# Side-chain swaps in a minibinder against 2-amino-thiazoline-4-carboxylic acid hydrolase

Target, the hydrolase from Pseudomonadota: MVKRLGEDEAQSILDAAIRQAAIAEGANLASQAPNGETSMKSFIDHFELWTRGGALEVEVHQATDERFEFDVTRCRYSETYQEMGLGHIGQLLSCNRDECFCEGYDPKIKLERKQTIMAGDARCTFRYRYETENN

Starting minibinder, 86 residues: MFFFIRDINLIKYLLEHLKNLIDSDTGDDEDTVDAIEYIFDIIIKLAEKLVHDSDPRFRRHVKDIIKRLRELYKKFKRKFRRKLKK

In silico complex, binder last:
């Protein structure tokens, strides 16, 4: 098999397109918020969509107006992309969307995630915080 | 169920992005054509999964995606015929 010279460019283009899609998806969901106002609470209220159909198995640690913290203990997105032969870009196809989605939904909601199952870790460690505008 | 909707929306967005690249005057160099082919391969794999796992409630959406994919691929092949015949 000859290695395609454009693969790095293709992944860069794909990454940009996927990030834009995730921002747009977050913004679309935000547009449905009552009075057009988003918050950590409204973001958490949408969380059921993430676990629907058993796509993710989670352990919730904290869910307040300022912090939403949970671990993902099983990620069916990771399993599915591996089965499709797309495991090598699963981070790009799926995990990179998470930060962009919250940016589109409410830019004051920040994600810190130091581990992902897609990258080979035992769990995904989601740590959302609501950032006040003071810098 | 959510998995199905997420993949449908992803494919729709990727197809729109590809359409813009194909329609662009700046997209005819070999690296760009190779990148477009790679992205089509990804979309085809995603679409094949949707067809294989087909939920009757989304059958029309899946059919529409396949039709758009075919039309766009033909357009791509026609526009870049010289570079794709290697």
């Amino acid at each position: 098999m000859v290695k395609r010279l454009g693969e790095d460019e293709a992944q860069s283009i794909l990454d940009a397109a996927i990030r834009q899609a995730a921002i747009a998806e977050g913004a679309n969901l935000a547009s449905q918020a009552p009075n057009g106002e988003t918050s950590m609470k409204s973001f958490i209220d949408h969380f059921e969509l993430w676990t629907r159909g058993g796509a993710l198995e989670v352990e919730v640690h904290q869910a307040t107006d300022e912090r939403f913290e949970f671990d993902v203990t099983r990620c069916r997105y990771s399993e599915t992309y591996q089965e499709m032969g797309l495991g090598h870009i699963g981070q790009l196809l799926s995990c990179n969307r998470d930060e962009c989605f919250c940016e589109g939904y409410d830019p004051k909601i920040k994600l810190e995630r130091k581990q992902t199952i897609m990258a080979g870790d035992a769990r995904c460690t989601f740590r959302y915080r609501y950032e006040t505008e003071n810098n | 169920m959510f998995f199905f909707i997420r993949d449908i929306n992803l494919i729709k967005y990727l197809l729109e992005h590809l359409k813009n690249l194909i329609d662009s005057d700046t997209g005819d160099d070999e690296d760009t054509v190779d990148a477009i082919e790679y992205i089509f391969d990804i979309i085809i794999k995603l679409a094949e999964k949707l067809v294989h796992d087909s939920d009757p409630r989304f059958r029309r959406h899946v059919k529409d995606i396949i039709k758009r994919l075919r039309e766009l691929y033909k357009k791509f092949k026609r526009k870049f015929r010289r570079k794709l015949k290697k």

The site centred on a target helix with a nonpolar face (A10, I13, L14, A17, I18, A21) bordered by polar E7, E9 and Q11. Binder helices 1 and 2 both lay against it. The binder's N-terminal loop and helix 1 also reached the region of target Y77 and R97, while helix 2 reached target T80, M84, L86 and I89.

All structures and binding effects described here were computed, and however reasonable they seem, none was measured. Each variant was compared with the parent sequence, meaning the best design up to that point.

## Helix 2 and the edges of the site

K45F, in helix 2, was expected to hurt. The lysine had rested against target L86, but the variant could not be placed reliably on the target, so its contacts offered no explanation.

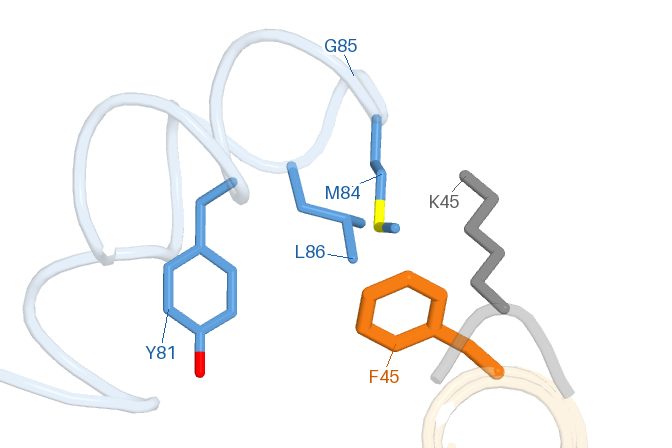
K45F is shown near target M84 and L86, with the old side chain gray, the new one orange and target residues blue. Throughout, dashed lines are the polar contacts of just the one model drawn; a bond that most other predictions lack is treated as absent in the text.

D34Y was expected to help and entered the parent sequence. The aspartate, early in helix 2, had only grazed target G6, whereas tyrosine lay across G6, E7 and A10. The ring probably covered more surface while removing a negative charge from an acidic neighbourhood.

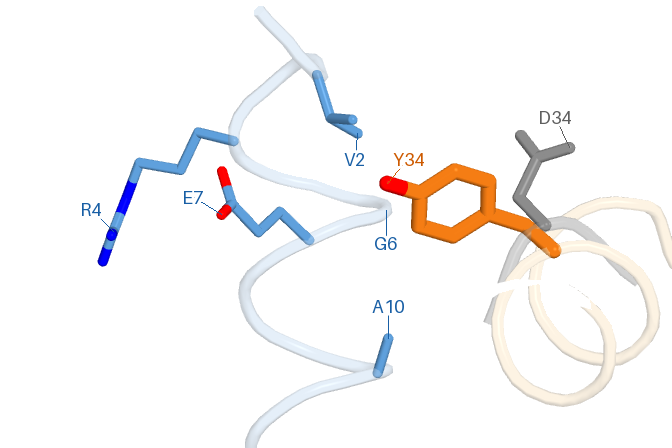
D34Y is shown with target G6, E7 and A10.

Together, Y13I, D31L and K45I were expected to hurt. Binder I13 still met target A21, L31 reached target V2 and L5, and I45 added target M84. Elsewhere, the backbone of binder R6 lost its hydrogen bond to target R97, and binder K49 left target T80. Extra nonpolar contact was apparently not enough.

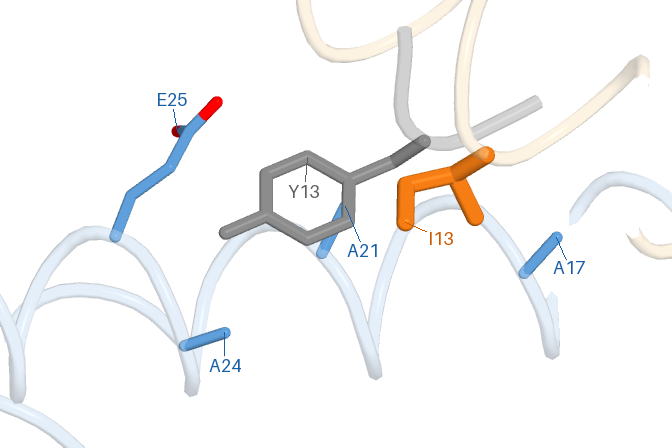
Y13I is shown with target A17, A21 and A24.

## The N-terminal loop and the middle of the site

F2Y was expected to make little difference and was not kept. In the binder's loop, phenylalanine had skimmed target R52, while tyrosine settled against target L49 and W50. The loss of a hydrogen bond between binder R6 and target S94 may have offset this.

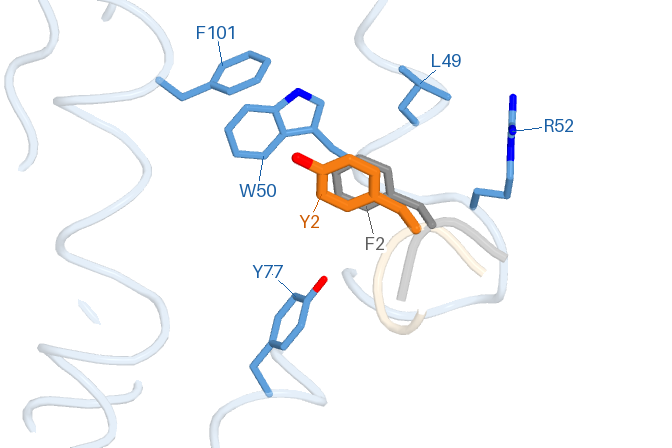
F2Y is shown with target L49, W50 and R52.

The helix 1 swap L10Q was expected to help and was carried forward. Glutamine preserved leucine's contact with target I18 and added hydrogen bonds to target R97 and the L93 backbone, although binder R6 lost contact with target Y77 and S94. The amide seemed to suit a spot where polar groups bordered nonpolar surface.

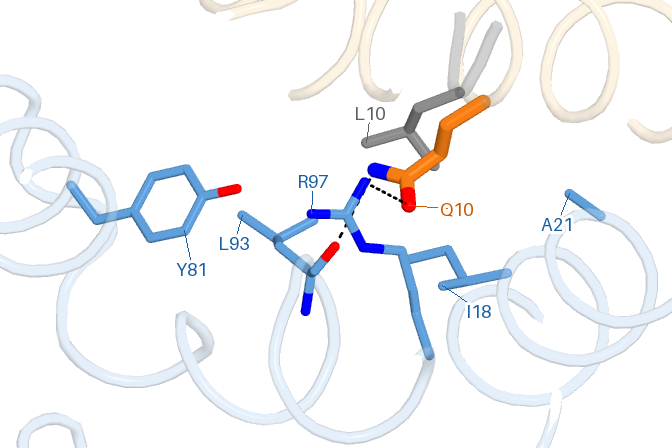
L10Q is shown with target I18, L93 and R97.

No real change was expected from I42V, so the parent sequence stood. Both side chains reached target I89 from helix 2, suggesting that isoleucine's extra carbon was dispensable.

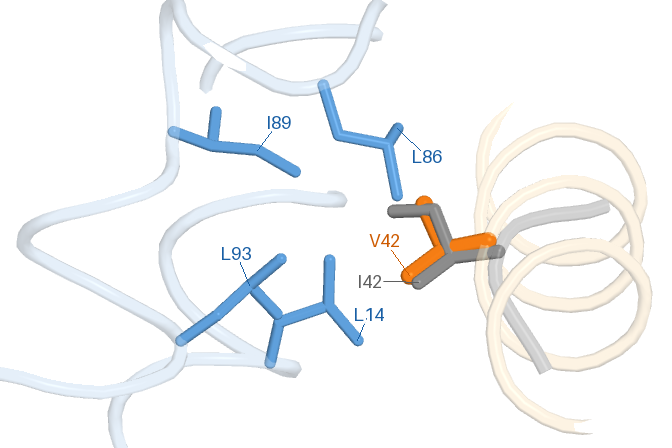
I42V is shown with target L14, L86 and I89.

The variant carrying Q10N, A35G and L46R was expected to hurt badly. The binder shifted, and position 10 traded target I18, L93 and R97 for R76, E79 and T80. Binder G35 hardly reached target A10, R46 hydrogen-bonded to the target M84 backbone, and Y34 left target G6 and E7. A shorter amide, a helix-loosening glycine or a bulky new charge could each have contributed.

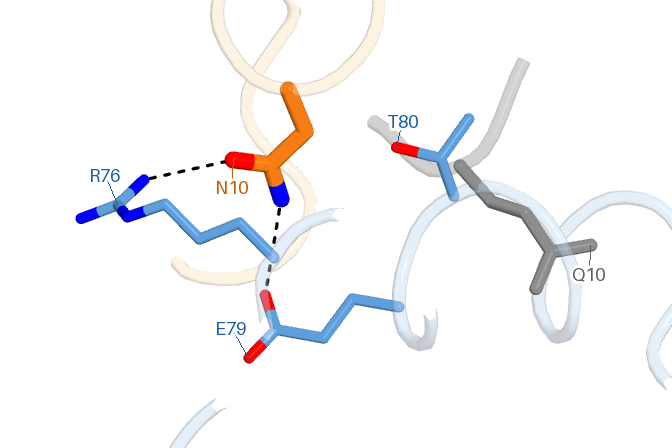
Q10N is shown with target R76, E79 and T80, with the old binder laid onto the new pose.

R6M, L14R and I39L were also expected to hurt greatly as a set. In the parent sequence, R6 formed salt bridges with target E25 and D98, binder L14 met target L14, and I39 met target I13. No dependable binding arrangement emerged for the variant. Driving arginine into the nonpolar face was a plausible but unisolated cause.

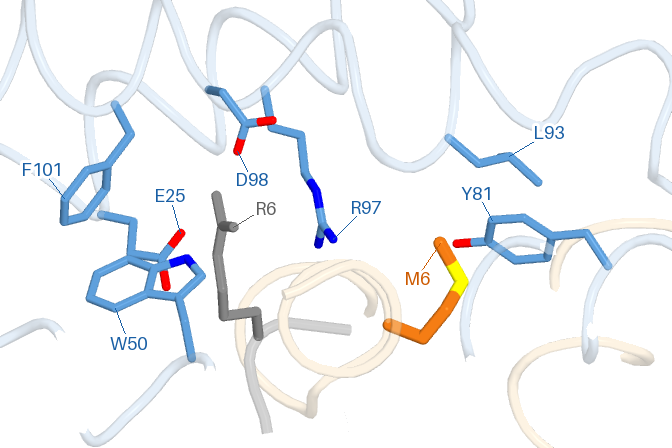
R6M is shown with target E25, W50, R97 and D98, with the variant laid onto the earlier design's pose.

Combining Q10F, Y34D and I39A was expected to hurt. Binder F10 touched target I18, A21 and R97 but lacked glutamine's hydrogen bonds, D34 had no lasting partner, and position 39 switched from target I13 to L14. Binder Y38 also lost target Q11. Undoing both earlier gains probably contributed.

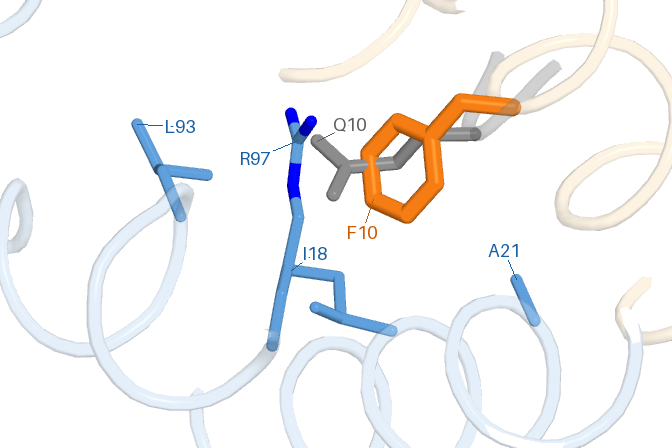
Q10F is shown with target I18, A21 and R97.

A variant with F3L, R6Q and Q10L was expected to hurt. Binder L3 stayed against target Y77 without the former backbone hydrogen bond, Q6 gave up the salt bridges to target E25 and D98, and L10 retained only target I18. Each position shed polar interactions, so this variant alone could not locate the cost.

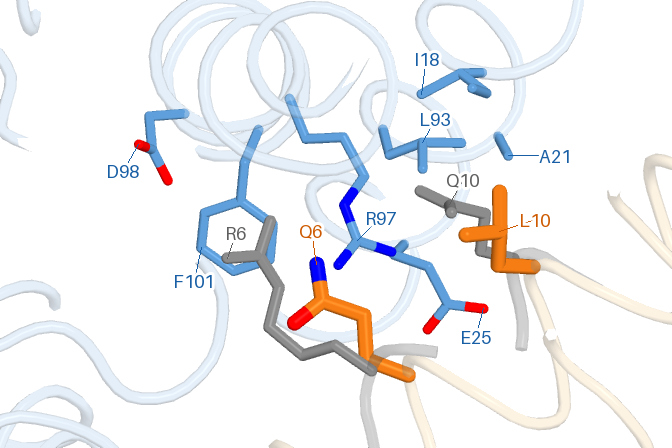
R6Q and Q10L are shown with target I18, E25, R97 and D98.

F4I, Q10K and L46M were jointly expected to hurt. Binder K10 kept target I18 and the L93 backbone bond, but hydrogen-bonded to target Y81 in place of R97. Binder positions 4 and 46 made little contact before or after. A positive charge near target R97 may have been unfavorable.

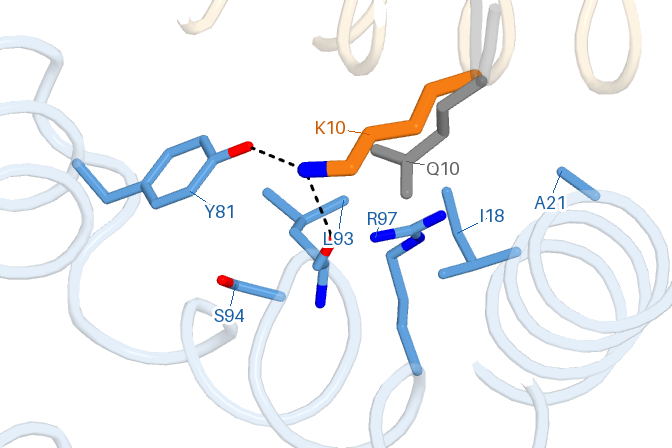
Q10K is shown with target I18, Y81, L93 and R97.

## The nonpolar face and the region around target Y77

H17F, I42V and F58Q were expected to help, and all three joined the parent sequence. In helix 1, F17 extended histidine's contact with target A17 to target I13. Binder V42 touched target L14 and I89, while Q58, in helix 3, had no stable contact. Since I42V alone had been neutral, better coverage of the nonpolar face by F17 was a reasonable inference, though an effect of F58Q could not be excluded.

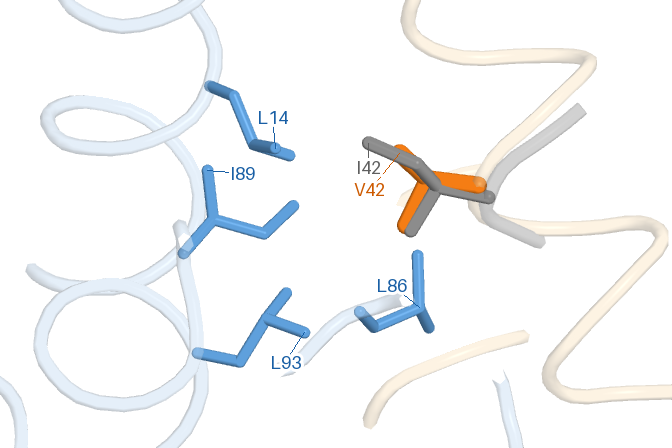
I42V is shown with target L14, I89 and L93.

Y13F, F17Y and V42A together were expected to hurt severely. Binder F13 kept target Q20 and A21, but Y17 lost target I13, and A42 only brushed target L86 and I89. Thinner nonpolar packing from both helices was a likely reason.

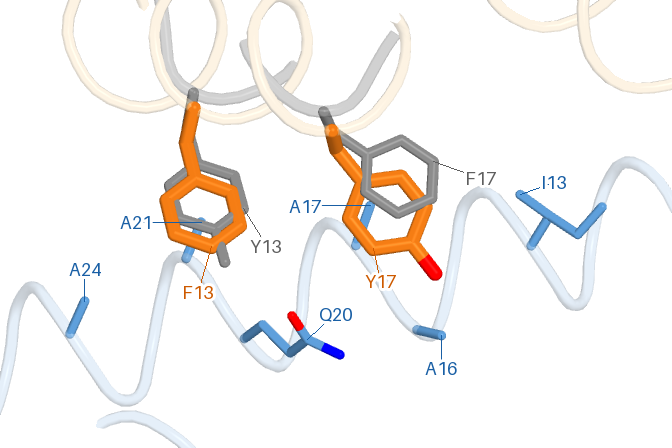
Y13F and F17Y are shown with target I13, A17, Q20 and A21.

On its own, F3L was expected neither to help nor to hurt, and it was not adopted. Leucine leaned on target Y77 as phenylalanine had, so this loop position did not appear to need a ring.

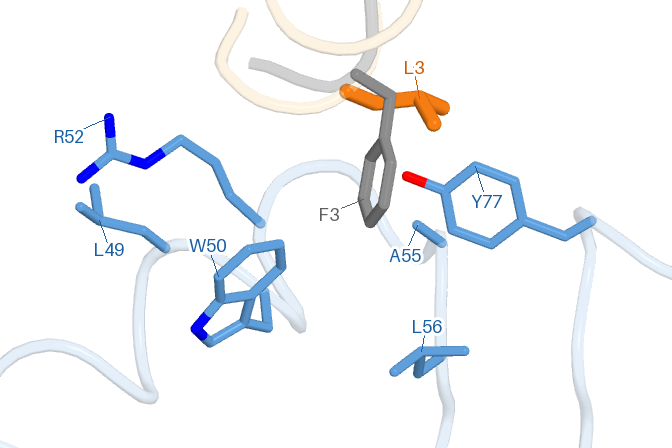
F3L is shown with target W50, L56 and Y77.

R6Q alone was likewise expected to be neutral and was set aside. Arginine had contacted target Y77 and R97 and hydrogen-bonded to S94, whereas glutamine only skimmed target E25, R97 and F101. Relief of repulsion from R97 may have balanced the losses. These neutral results pointed to Q10L as the liability in the earlier F3L, R6Q and Q10L variant, although the parent sequence had since changed.

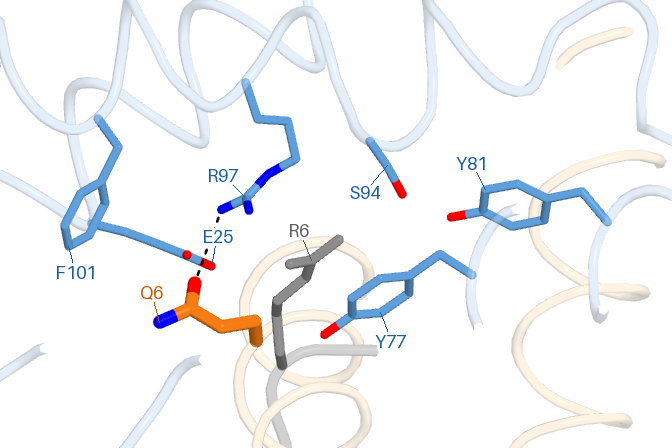
R6Q is shown with target Y77, S94 and R97.

## Helix 2 and the target's N-terminal helix

Y38K was expected to hurt substantially. Tyrosine had covered target E7, A10 and Q11 and hydrogen-bonded to Q11, while lysine scarcely reached E7 and A10. Binder R6 also lost contacts across the site. A flexible positive side chain apparently could not replace the broad ring, even beside a glutamate.

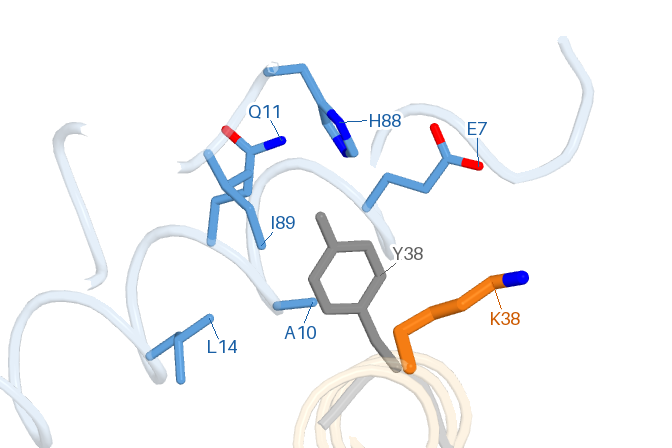
Y38K is shown with target E7, A10 and Q11.

The combination of A35P, Y38M and L46I was expected to hurt a great deal. Binder M38 held target E7 and A10 but lost Q11, P35 added target E9, and position 46 moved from target M84 and L86 to L93. Losing the tyrosine fitted the preceding result, though proline may also have strained helix 2.

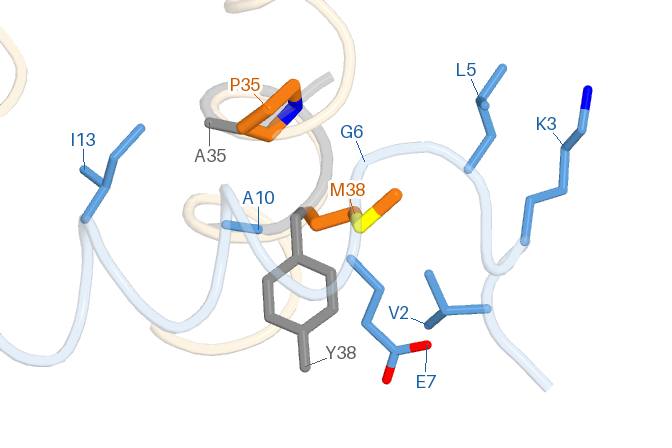
Y38M and A35P are shown with target G6, E7, A10 and I13.

A35M was expected to hurt. Alanine had sat against target A10, and methionine reached E9 and I13 as well. However, binder Y34 lost target A10 and binder I39 lost target L14, suggesting that the larger side chain displaced its neighbours.

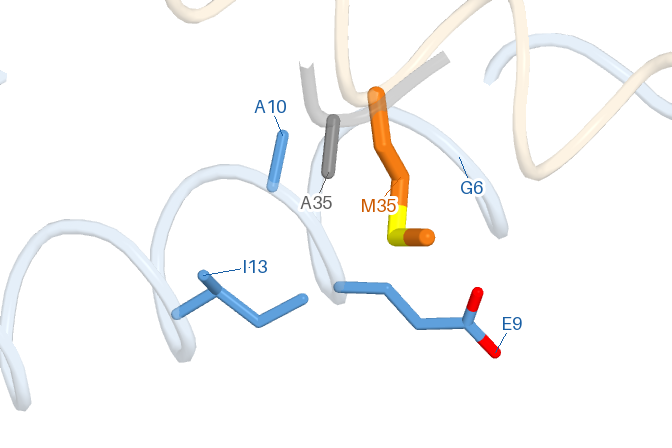
A35M is shown with target E9, A10 and I13.

Q10M, D31K and D53K were expected to help and were retained. Binder M10 replaced a hydrogen bond to target R97 with packing against I18 and R97. Neither aspartate had held a steady contact, but at opposite ends of helix 2, K31 formed a salt bridge with target E9, and K53 paired with target E83 and touched T80. Both charge matching and packing may have mattered, as no swap was tested alone.

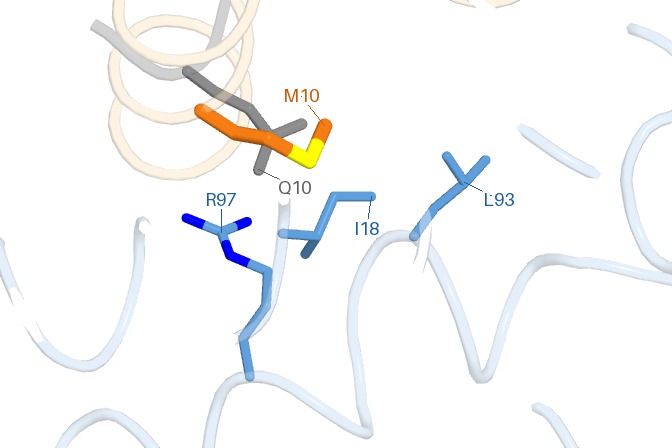
Q10M is shown with target I18, L93 and R97.

## The whole interface

That variant was the best overall, carrying Q10M, H17F, D31K, D34Y, I42V, D53K and F58Q. It was predicted to be far better than the starting design, and its interface was modelled with confidence.

Final sequence: MFFFIRDINMIKYLLEFLKNLIDSDTGDDEKTVYAIEYIFDVIIKLAEKLVHKSDPRQRRHVKDIIKRLRELYKKFKRKFRRKLKK

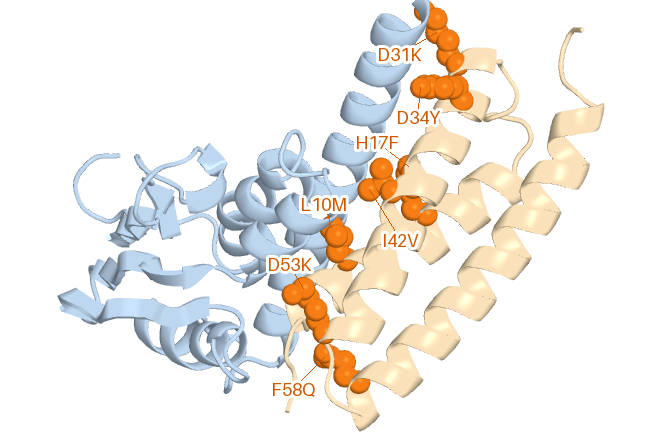
The final complex is shown with the target pale blue, the binder pale orange and side chains that differ from the start as orange spheres.

The predictions favored a binder that covered the target's nonpolar face with L14, F17 and I39, and met target I89 with valine or isoleucine at position 42. The clearest single-swap evidence on helix 2 supported tyrosines at 34 and 38, the latter hydrogen-bonded to target Q11, with a small alanine at 35. Binder position 10 did best with a flexible, uncharged glutamine or methionine between target I18 and R97. Lysines at 31 and 53, facing target E9 and E83, were favored as part of a group, while binder positions 2, 3 and 6 tolerated the single swaps tried.

The predictions argued against binder lysine at 38, methionine at 35 and phenylalanine at 45. Less certainly, because the swaps came in groups, they also disfavored arginine at 14, glycine or proline at 35, and alanine at 39 or 42.